# Nanobody mutants against a Tomitella ATP-binding protein

The target was an ATP-binding protein from Tomitella.

Target sequence: MYLATEPEVLDHRGPVSLTLDAASSQAPVARSVAETLAILYGFGLDEVADVKLAVDEACAQLERSVADIPSITMEMEVRRFVMSVSVSAELPDGTEVRETGFGWHVLHTLTDNAQVRVDESEPHNTARRWSITFTKSSGVTE

Starting nanobody, numbered sequentially along the chain: QVQLQESGGGLVQAGGSLRLSCAASGNTFDILIMGWYRQAPGKEREFVAAILTSGRTIYADSVKGRFTISRDNAKNTVYLQMNSLKPEDTAVYYCASGPPDYWGQGTQVTVSS

The two are predicted to dock like this:
Amino acid sequence: MYLATEPEVLDHRGPVSLTLDAASSQAPVARSVAETLAILYGFGLDEVADVKLAVDEACAQLERSVADIPSITMEMEVRRFVMSVSVSAELPDGTEVRETGFGWHVLHTLTDNAQVRVDESEPHNTARRWSITFTKSSGVTE
Amino acid sequence: QVQLQESGGGLVQAGGSLRLSCAASGNTFDILIMGWYRQAPGKEREFVAAILTSGRTIYADSVKGRFTISRDNAKNTVYLQMNSLKPEDTAVYYCASGPPDYWGQGTQVTVSS
């Protein structure tokens, strides 16, 4: 008799959304929540560590793009043993989040399909929502 | 706040080896990753290698099999062993840590043909 040790195709958890108002000091909270969720979603220690670092770096990327970031939102879910993570913030017009630098390369290497996205601009808005998104597959689903 | 100090750069013949060191000081207890970037004249800074506190390593394709990164967590020091050096490895090598990102001043590596 086999014990099922790997999630099956129909597994779906989330989404879970977390919004942290003000101050870059909130990144440790996002990192801790991401760790907890990745563990609860059944990911292994290496994948959990990668997601923690990726979330921490995603927060840092948004925070260094402006002098005063108003809030950061993180959203996480799993489908078919693939974790999807989005970290986003409203940033002023003229701001750009770039896919460059030490932290970005690490984030991209530790995750799948890391991308910077931005909402379509509205003519009268002074800010747009920028997102850093990535996925992470479990090594246990080989 | 973290300060990074590189050492070990220099001039070497093609096919030779060098070992770079980077010592971190200051508020180092939260450093999750350390690594190396390099910048050749007229080119953008490019990733070389990184190591997590767990010992997990990441390499750029251009250096895999030739470079080895290692870390002494007790000393907060990372090492880059560079073997089989080529003229195209000539660059300023920057130590980096993060997040948040901290950078060293760089150390010159010159590989002569």

All structures and outcomes were computed predictions, with no lab measurement behind them.

## 1. p.Ile33Val and p.Gly98Ala

In the starting binder, Ile33 in CDR1 lay against target Leu53, Phe102 and Val106, while Gly98 in CDR3 only grazed Phe102. The binder bearing p.Ile33Val and p.Gly98Ala was predicted to far outperform the start, and it became the running best.

Val33 kept the same partners, and Ala98 now packed against target Phe102. Binder Phe47 and Ala50 also reached that ring, and binder Leu52 gained target Leu110. Trimming one side chain and adding a methyl group nearby probably made a snugger hydrophobic pocket, though neither swap was tested alone.

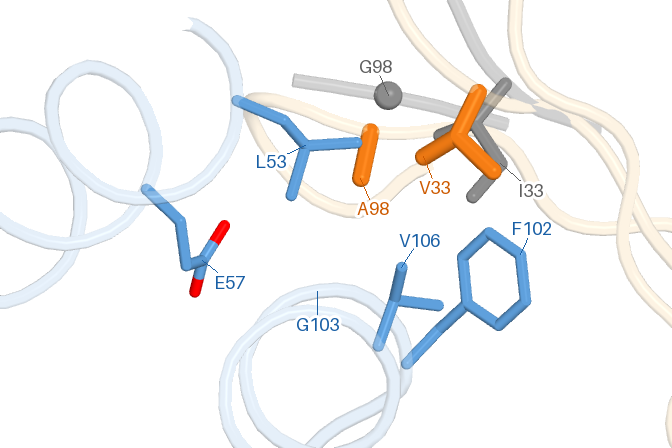
The p.Ile33Val and p.Gly98Ala swaps, with old side chains in gray, new ones in orange and target residues, including Leu53, Phe102 and Val106, in blue. Each close-up shows one of several predicted models, with close polar atoms joined by dashes; the description keeps to bonds found in a majority of the models.

## 2. p.Leu32Ile, p.Gly35Ala and p.Pro99Tyr

In CDR1, binder Leu32 rested on target Leu53 and Asp56, and Gly35 brushed target Phe102. Pro99 in CDR3 also met target Asp56. When the three swaps were assessed, the modelled binder fell far below the running best and was dropped.

No reliable bound arrangement emerged, so contacts could not explain the loss. A methyl group at position 35 may have crowded target Phe102, or losing the rigid proline may have reshaped CDR3.

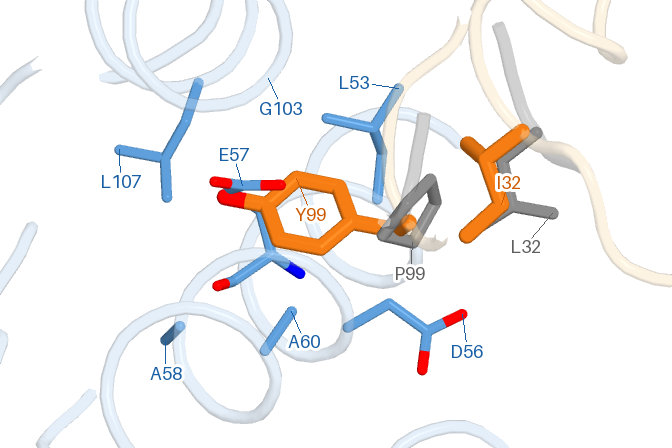
The p.Pro99Tyr and p.Leu32Ile swaps, overlaid on the earlier design's pose near target Leu53, Asp56 and Glu57.

## 3. p.Leu32Arg and p.Asp101His

Binder Leu32 touched target Leu53 and Asp56. Asp101 in CDR3 lay against target Gly101 and Phe102 and hydrogen-bonded to the backbone of Phe102 and Gly103, close to the like-charged Glu57. The mutant built with both swaps was predicted to be neither appreciably stronger nor weaker, and the running best stayed.

Arg32 kept target Leu53 and formed a salt bridge with Asp56, but sat near the target's positive Arg31. His101 traded the backbone bonds for hydrogen bonds to target Glu57 and Arg64, while binder Asp30 lost its salt bridge to Arg31. Gains and losses plausibly cancelled.

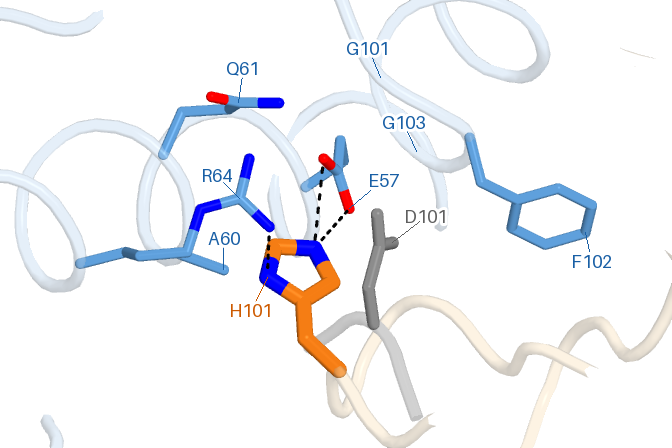
The p.Asp101His swap beside target Glu57, Ala60, Arg64 and Phe102.

## 4. p.Leu52Tyr and p.Asp101Glu

Leu52 in CDR2 sat against target Leu53 and Leu110, and binder Asp101 held the target backbone at Phe102 and Gly103. With both swaps in place, the binder was expected to bind far less readily, and it was set aside.

Tyr52 kept both leucines and added target Val106. Glu101 retained the backbone bonds and remained near the negative charge of target Glu57. Binder Arg56, however, stopped packing against target Asp50 and Leu110. The larger side chains may have disturbed their neighbours, but these modest changes did not readily explain so large a drop.

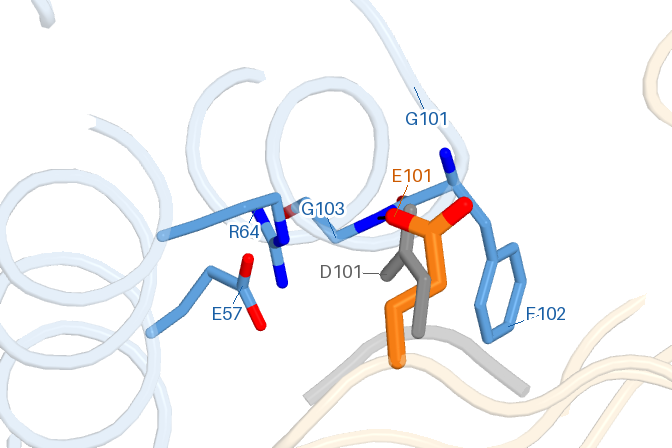
The p.Asp101Glu swap with target Glu57, Phe102 and Gly103.

## 5. p.Arg56Lys and p.Ala98Met

Arg56 in CDR2 formed a salt bridge with target Asp50 and leaned on Leu110, near the target's like-charged Lys136. Binder Ala98 sat against target Phe102. Adding p.Arg56Lys and p.Ala98Met was predicted to make binding far weaker, so neither was kept.

The mutant could not be placed on the target with confidence. Methionine was possibly too long for the space alanine filled, although losing arginine's broad charged group could also have mattered.

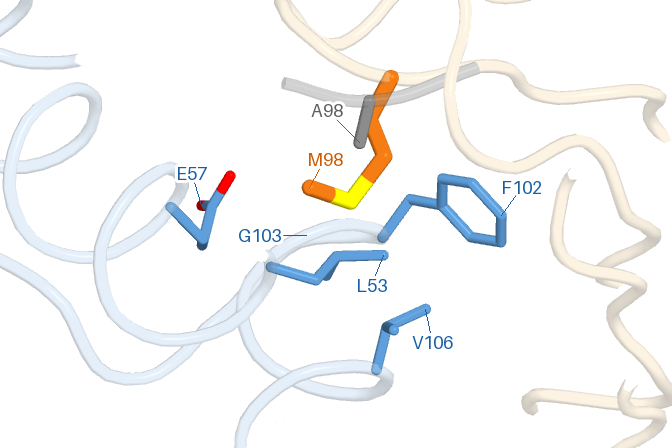
The p.Ala98Met swap among target Leu53, Phe102 and Val106.

## 6. p.Leu32His and p.Ala96Ile

Binder Leu32 contacted target Leu53 and Asp56, and Ala96 in CDR3 lined the pocket for target Phe102. Had these swaps been adopted, the target would have been held more weakly, according to the prediction, so the running best stood.

His32 touched target Arg31 instead. Ile96 still met target Phe102, but the binder's framework Trp103 lost that contact, suggesting that the branched side chain got in its way. A new salt bridge from binder Asp101 to target Arg64 apparently did not compensate.

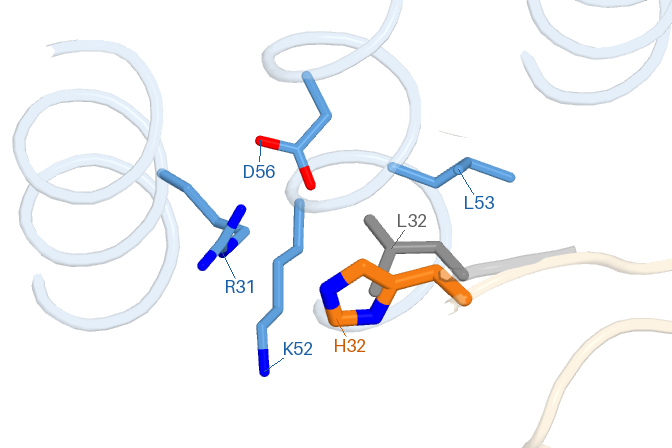
The p.Leu32His swap near target Arg31, Leu53 and Asp56.

## 7. p.Leu32Ile, p.Gly35Asn and p.Asp101Glu

Binder Leu32 lay on target Leu53 and Asp56, binder Gly35 skimmed target Phe102, and binder Asp101 bonded to the target backbone at Phe102 and Gly103. The binder bearing all three swaps underperformed the running best by a wide predicted margin and was discarded.

Its position on the target was uncertain, leaving no contacts to interpret. One possibility was that Asn35 put a polar side chain where the target's ring needed room.

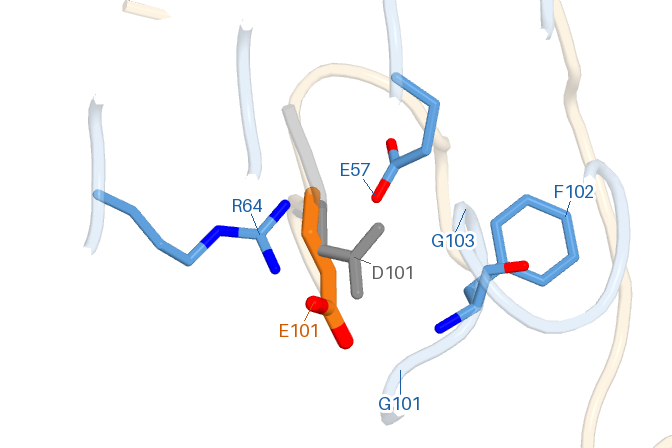
The p.Asp101Glu swap, superimposed on the earlier design's pose beside target Glu57, Arg64 and Phe102.

## 8. p.Met34Trp and p.Ser97Leu

Met34 in CDR1 and Ser97 in CDR3 each made only marginal contact with target Phe102. On assessment of the two swaps, the binder was predicted to underperform the running best, which was retained.

Trp34 and Leu97 engaged the ring no more than their predecessors. Binder Arg56 shifted its packing from target Asp50 and Leu110 to Asp46. The added bulk may have acted indirectly, by altering how the binder's loops were supported.

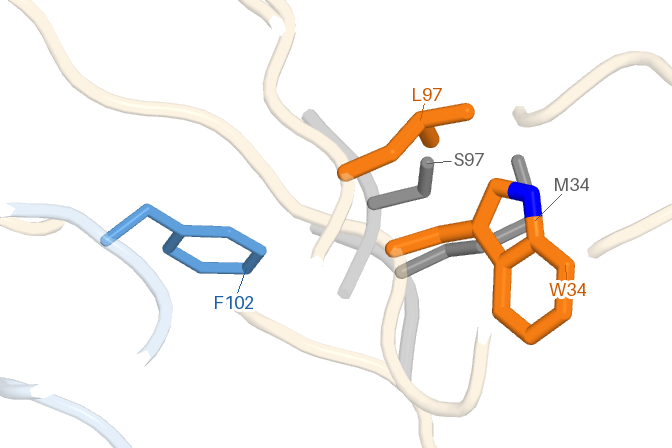
The p.Met34Trp and p.Ser97Leu swaps with target Phe102.

## 9. p.Leu52Asp and p.Ala98Gly

Binder Leu52 covered target Leu53 and Leu110, while binder Ala98 pressed on target Phe102. The double mutant was built from the running best. Toward the target it was computed to be the weaker binder, and it went no further.

Asp52 found no stable partner, and Gly98 scarcely reached target Phe102. Binder Arg56 gained a hydrogen bond to the backbone of target Asp46 but lost packing, and binder Asp30 lost its salt bridge. Removing nonpolar contact at both swapped sites was the likely cost.

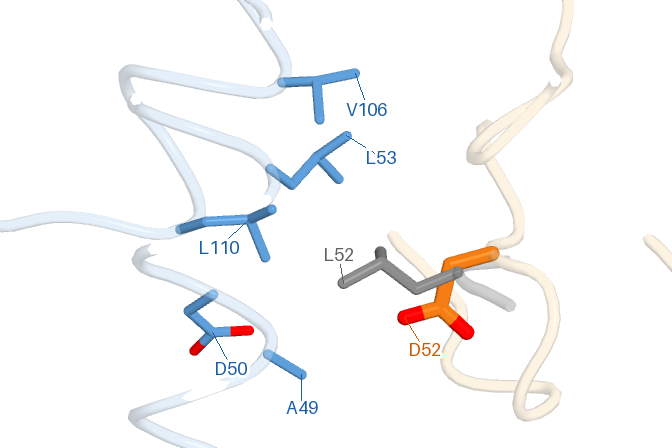
The p.Leu52Asp swap near target Asp50, Leu53 and Leu110.

## 10. p.Asp30Glu and p.Gly35Asp

Asp30 in CDR1 made a salt bridge with target Arg31, and binder Gly35 lay at the edge of target Phe102. Carrying these swaps, the binder was predicted to bind far less readily, and both were left behind.

No dependable complex was obtained. Since Glu30 preserved the charge, suspicion fell more on Asp35, which would have put a carboxylate beside a hydrophobic ring. Every mutant that replaced Gly35 fared similarly, though always alongside other swaps.

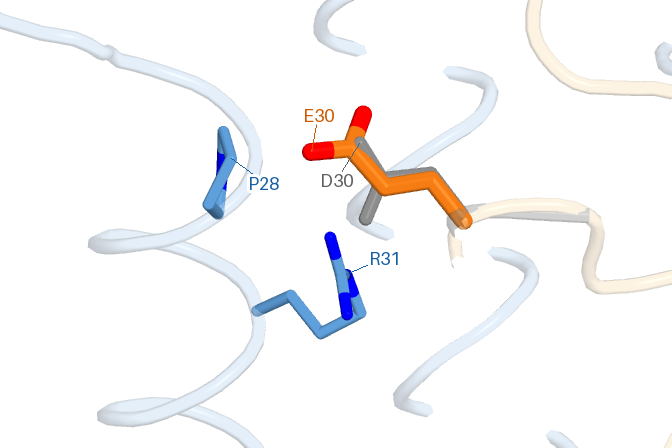
The p.Asp30Glu swap, overlaid on the earlier design's pose with target Pro28 and Arg31.

## 11. p.Leu52Trp and p.Pro100Gly

Binder Leu52 touched target Leu53 and Leu110, whereas Pro100 in CDR3 had no consistent target contact. Adding p.Leu52Trp and p.Pro100Gly was expected to make binding much weaker, and the running best was unchanged.

Trp52 reached target Leu53, Val106 and Leu110, and Gly100 lightly brushed target Glu57, Ala60 and Arg64. Meanwhile, binder Val33 lost target Leu53, binder Arg56 lost its packing on target Asp50, and binder Asp30 lost its salt bridge. The large indole may have made its contacts at its neighbours' expense.

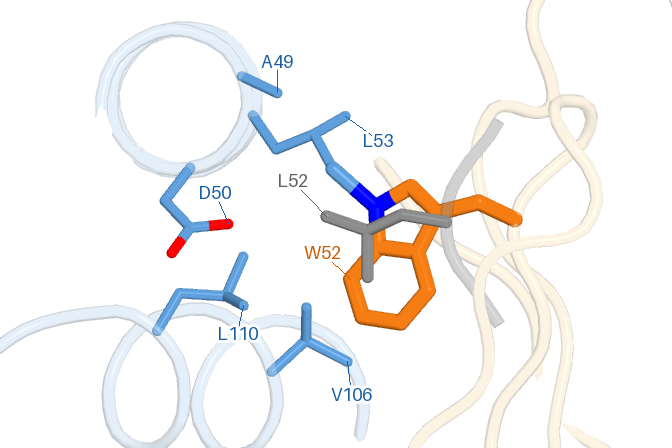
The p.Leu52Trp swap against target Leu53, Val106 and Leu110.

## 12. p.Leu52Lys, p.Ala96Val and p.Ser97Arg

Binder Leu52 rested on target Leu53 and Leu110. Binder Ala96 packed against target Phe102, which binder Ser97 only grazed. Had the three swaps been adopted, the modelled hold on the target would have been far weaker, so none was carried forward.

Lys52 formed a salt bridge with target Asp50 and kept Leu53, but neither it nor binder Arg56 packed on target Leu110. Arg97 remained peripheral. Val96 touched target Phe102 while binder Trp103 lost it, as with Ile96, again suggesting that branching at position 96 crowded the pocket.

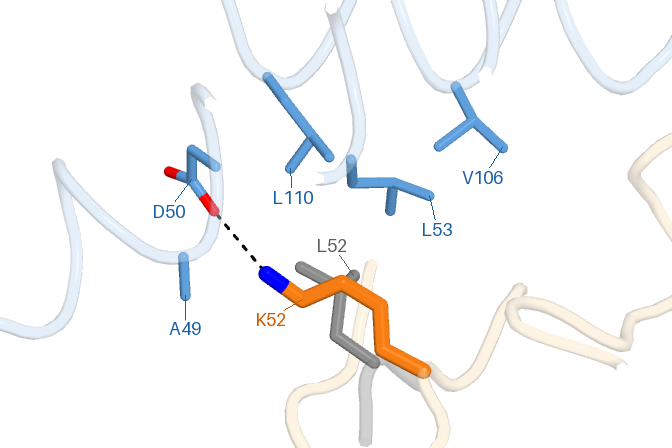
The p.Leu52Lys swap beside target Asp50, Leu53 and Leu110.

## 13. p.Leu52Met, p.Ile58Asp and p.Ala98Trp

In CDR2, Leu52 met target Leu53 and Leu110, and binder Ile58 met target Thr109 and Leu110. Binder Ala98 adjoined target Phe102. The binder bearing these swaps was predicted to fall far short of the running best and was not kept.

It had no convincing placement, so the cause remained open. Tryptophan may have overfilled the space at position 98, as suspected for methionine.

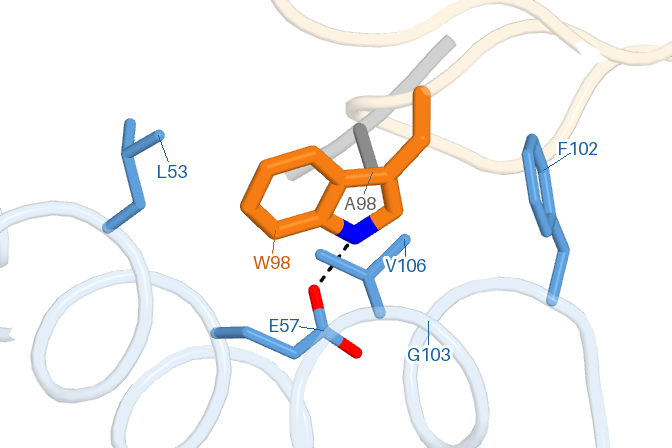
The p.Ala98Trp swap among target Leu53, Glu57, Phe102 and Val106.

## 14. p.Met34Phe and p.Ile58Glu

Binder Met34 hardly touched target Phe102, and binder Ile58 lay against target Thr109 and Leu110. When this pair was assessed, the modelled binder outperformed the running best and replaced it.

Glu58 hydrogen-bonded to target His105 and Thr109, while Phe34 stayed marginal to the interface. Binder Pro99 gained target Glu57, although binder Asp30 lost its salt bridge and Leu32 its packing. Glutamate's reach probably suited the polar side chains on this target helix, but an indirect contribution from Phe34 could not be excluded.

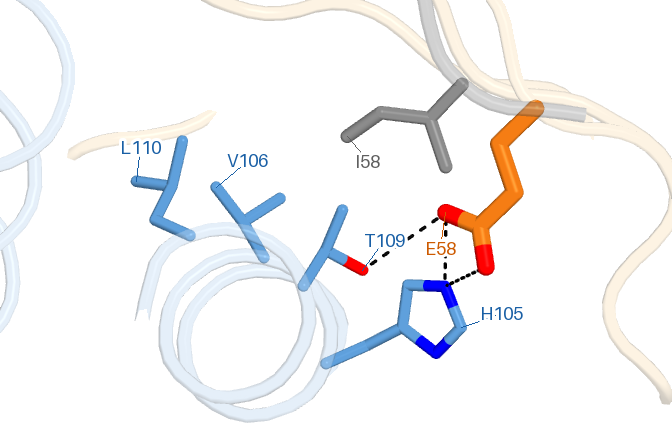
The p.Ile58Glu swap with target His105, Thr109 and Leu110.

## 15. p.Leu32Lys, p.Leu52Tyr and p.Pro100Gly

In the new running best, Leu32 had no lasting target contact, Leu52 only brushed target Leu110, and Pro100 just reached target Ala60. The triple mutant built from it was predicted to be the stronger binder and became the running best.

Lys32 and Tyr52 both packed against target Leu53, and the tyrosine also covered Leu110. The backbone of Gly100 hydrogen-bonded to target Glu57, and binder Asp101 no longer sat near that like charge. Glycine's flexibility and free amide hydrogen may have allowed this arrangement. Tyr52 and Gly100 had each appeared in mutants predicted to be far weaker, so their value probably depended on the accompanying residues.

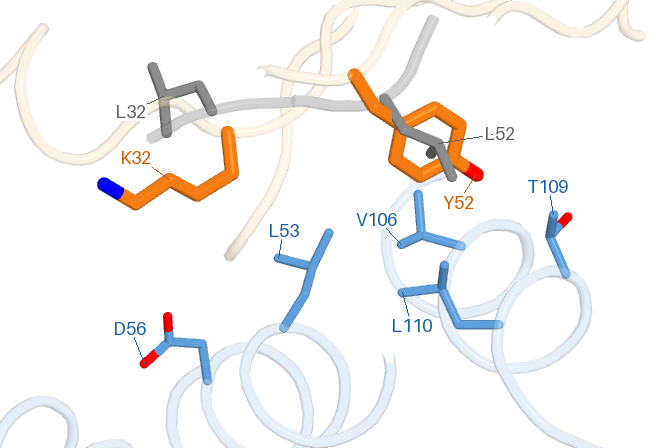
The p.Leu52Tyr and p.Leu32Lys swaps near target Leu53, Asp56 and Leu110.

## 16. p.Ala98Asn and p.Pro99Ala

Binder Ala98 touched target Phe102, and binder Pro99 lay along target Leu53, Asp56 and Glu57. Had these swaps been adopted, the target was expected to be held far more weakly, so the running best remained.

Asn98 left target Phe102 and only skimmed Glu57. Ala99 made a backbone hydrogen bond to target Glu57, but the proline's packing and the bond from binder Gly100 disappeared. The loop had probably lost both nonpolar contact and a useful shape.

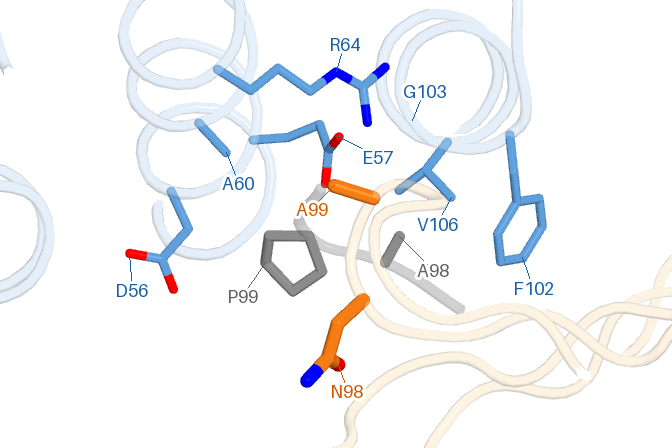
The p.Pro99Ala and p.Ala98Asn swaps beside target Asp56, Glu57 and Phe102.

## The resulting design and what the predictions favored

Mutant 15 was the overall best, predicted to be far better than the start, with a confidently modelled interface. It carried p.Leu32Lys, p.Ile33Val, p.Met34Phe, p.Leu52Tyr, p.Ile58Glu, p.Gly98Ala and p.Pro100Gly.

Final sequence: QVQLQESGGGLVQAGGSLRLSCAASGNTFDIKVFGWYRQAPGKEREFVAAIYTSGRTEYADSVKGRFTISRDNAKNTVYLQMNSLKPEDTAVYYCASAPGDYWGQGTQVTVSS

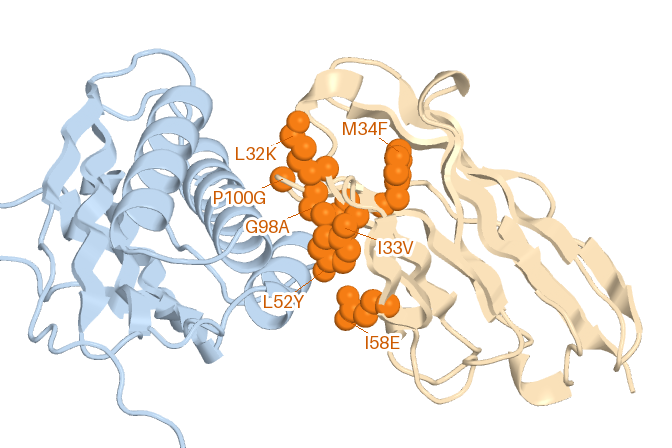
The whole final complex, with the target in pale blue, the binder in pale orange and side chains that differ from the start as orange spheres.

The predictions favored a close hydrophobic pocket around target Phe102, built from the binder's small Val33, Ala50, Ala96 and Ala98 and its aromatic Tyr37 and Trp103. Beside it, target Leu53 and Leu110 suited leucine at binder position 52 or, in the final setting, tyrosine. Binder Lys32 and Pro99 added packing on target Leu53, and binder Phe47 on target His105.

Around that core, the favored binder offered hydrogen bonds: Glu58 to target His105 and Thr109, the Gly100 backbone to target Glu57, and Asp101 to the backbone of target Phe102. New salt bridges did not ensure a predicted gain.

Because swaps always came in groups, individual preferences remained inferences. On that evidence, the predictions favored keeping binder Gly35 and Pro99, and avoiding branched side chains at 96, anything larger or smaller than alanine at 98, and charged residues or tryptophan at 52.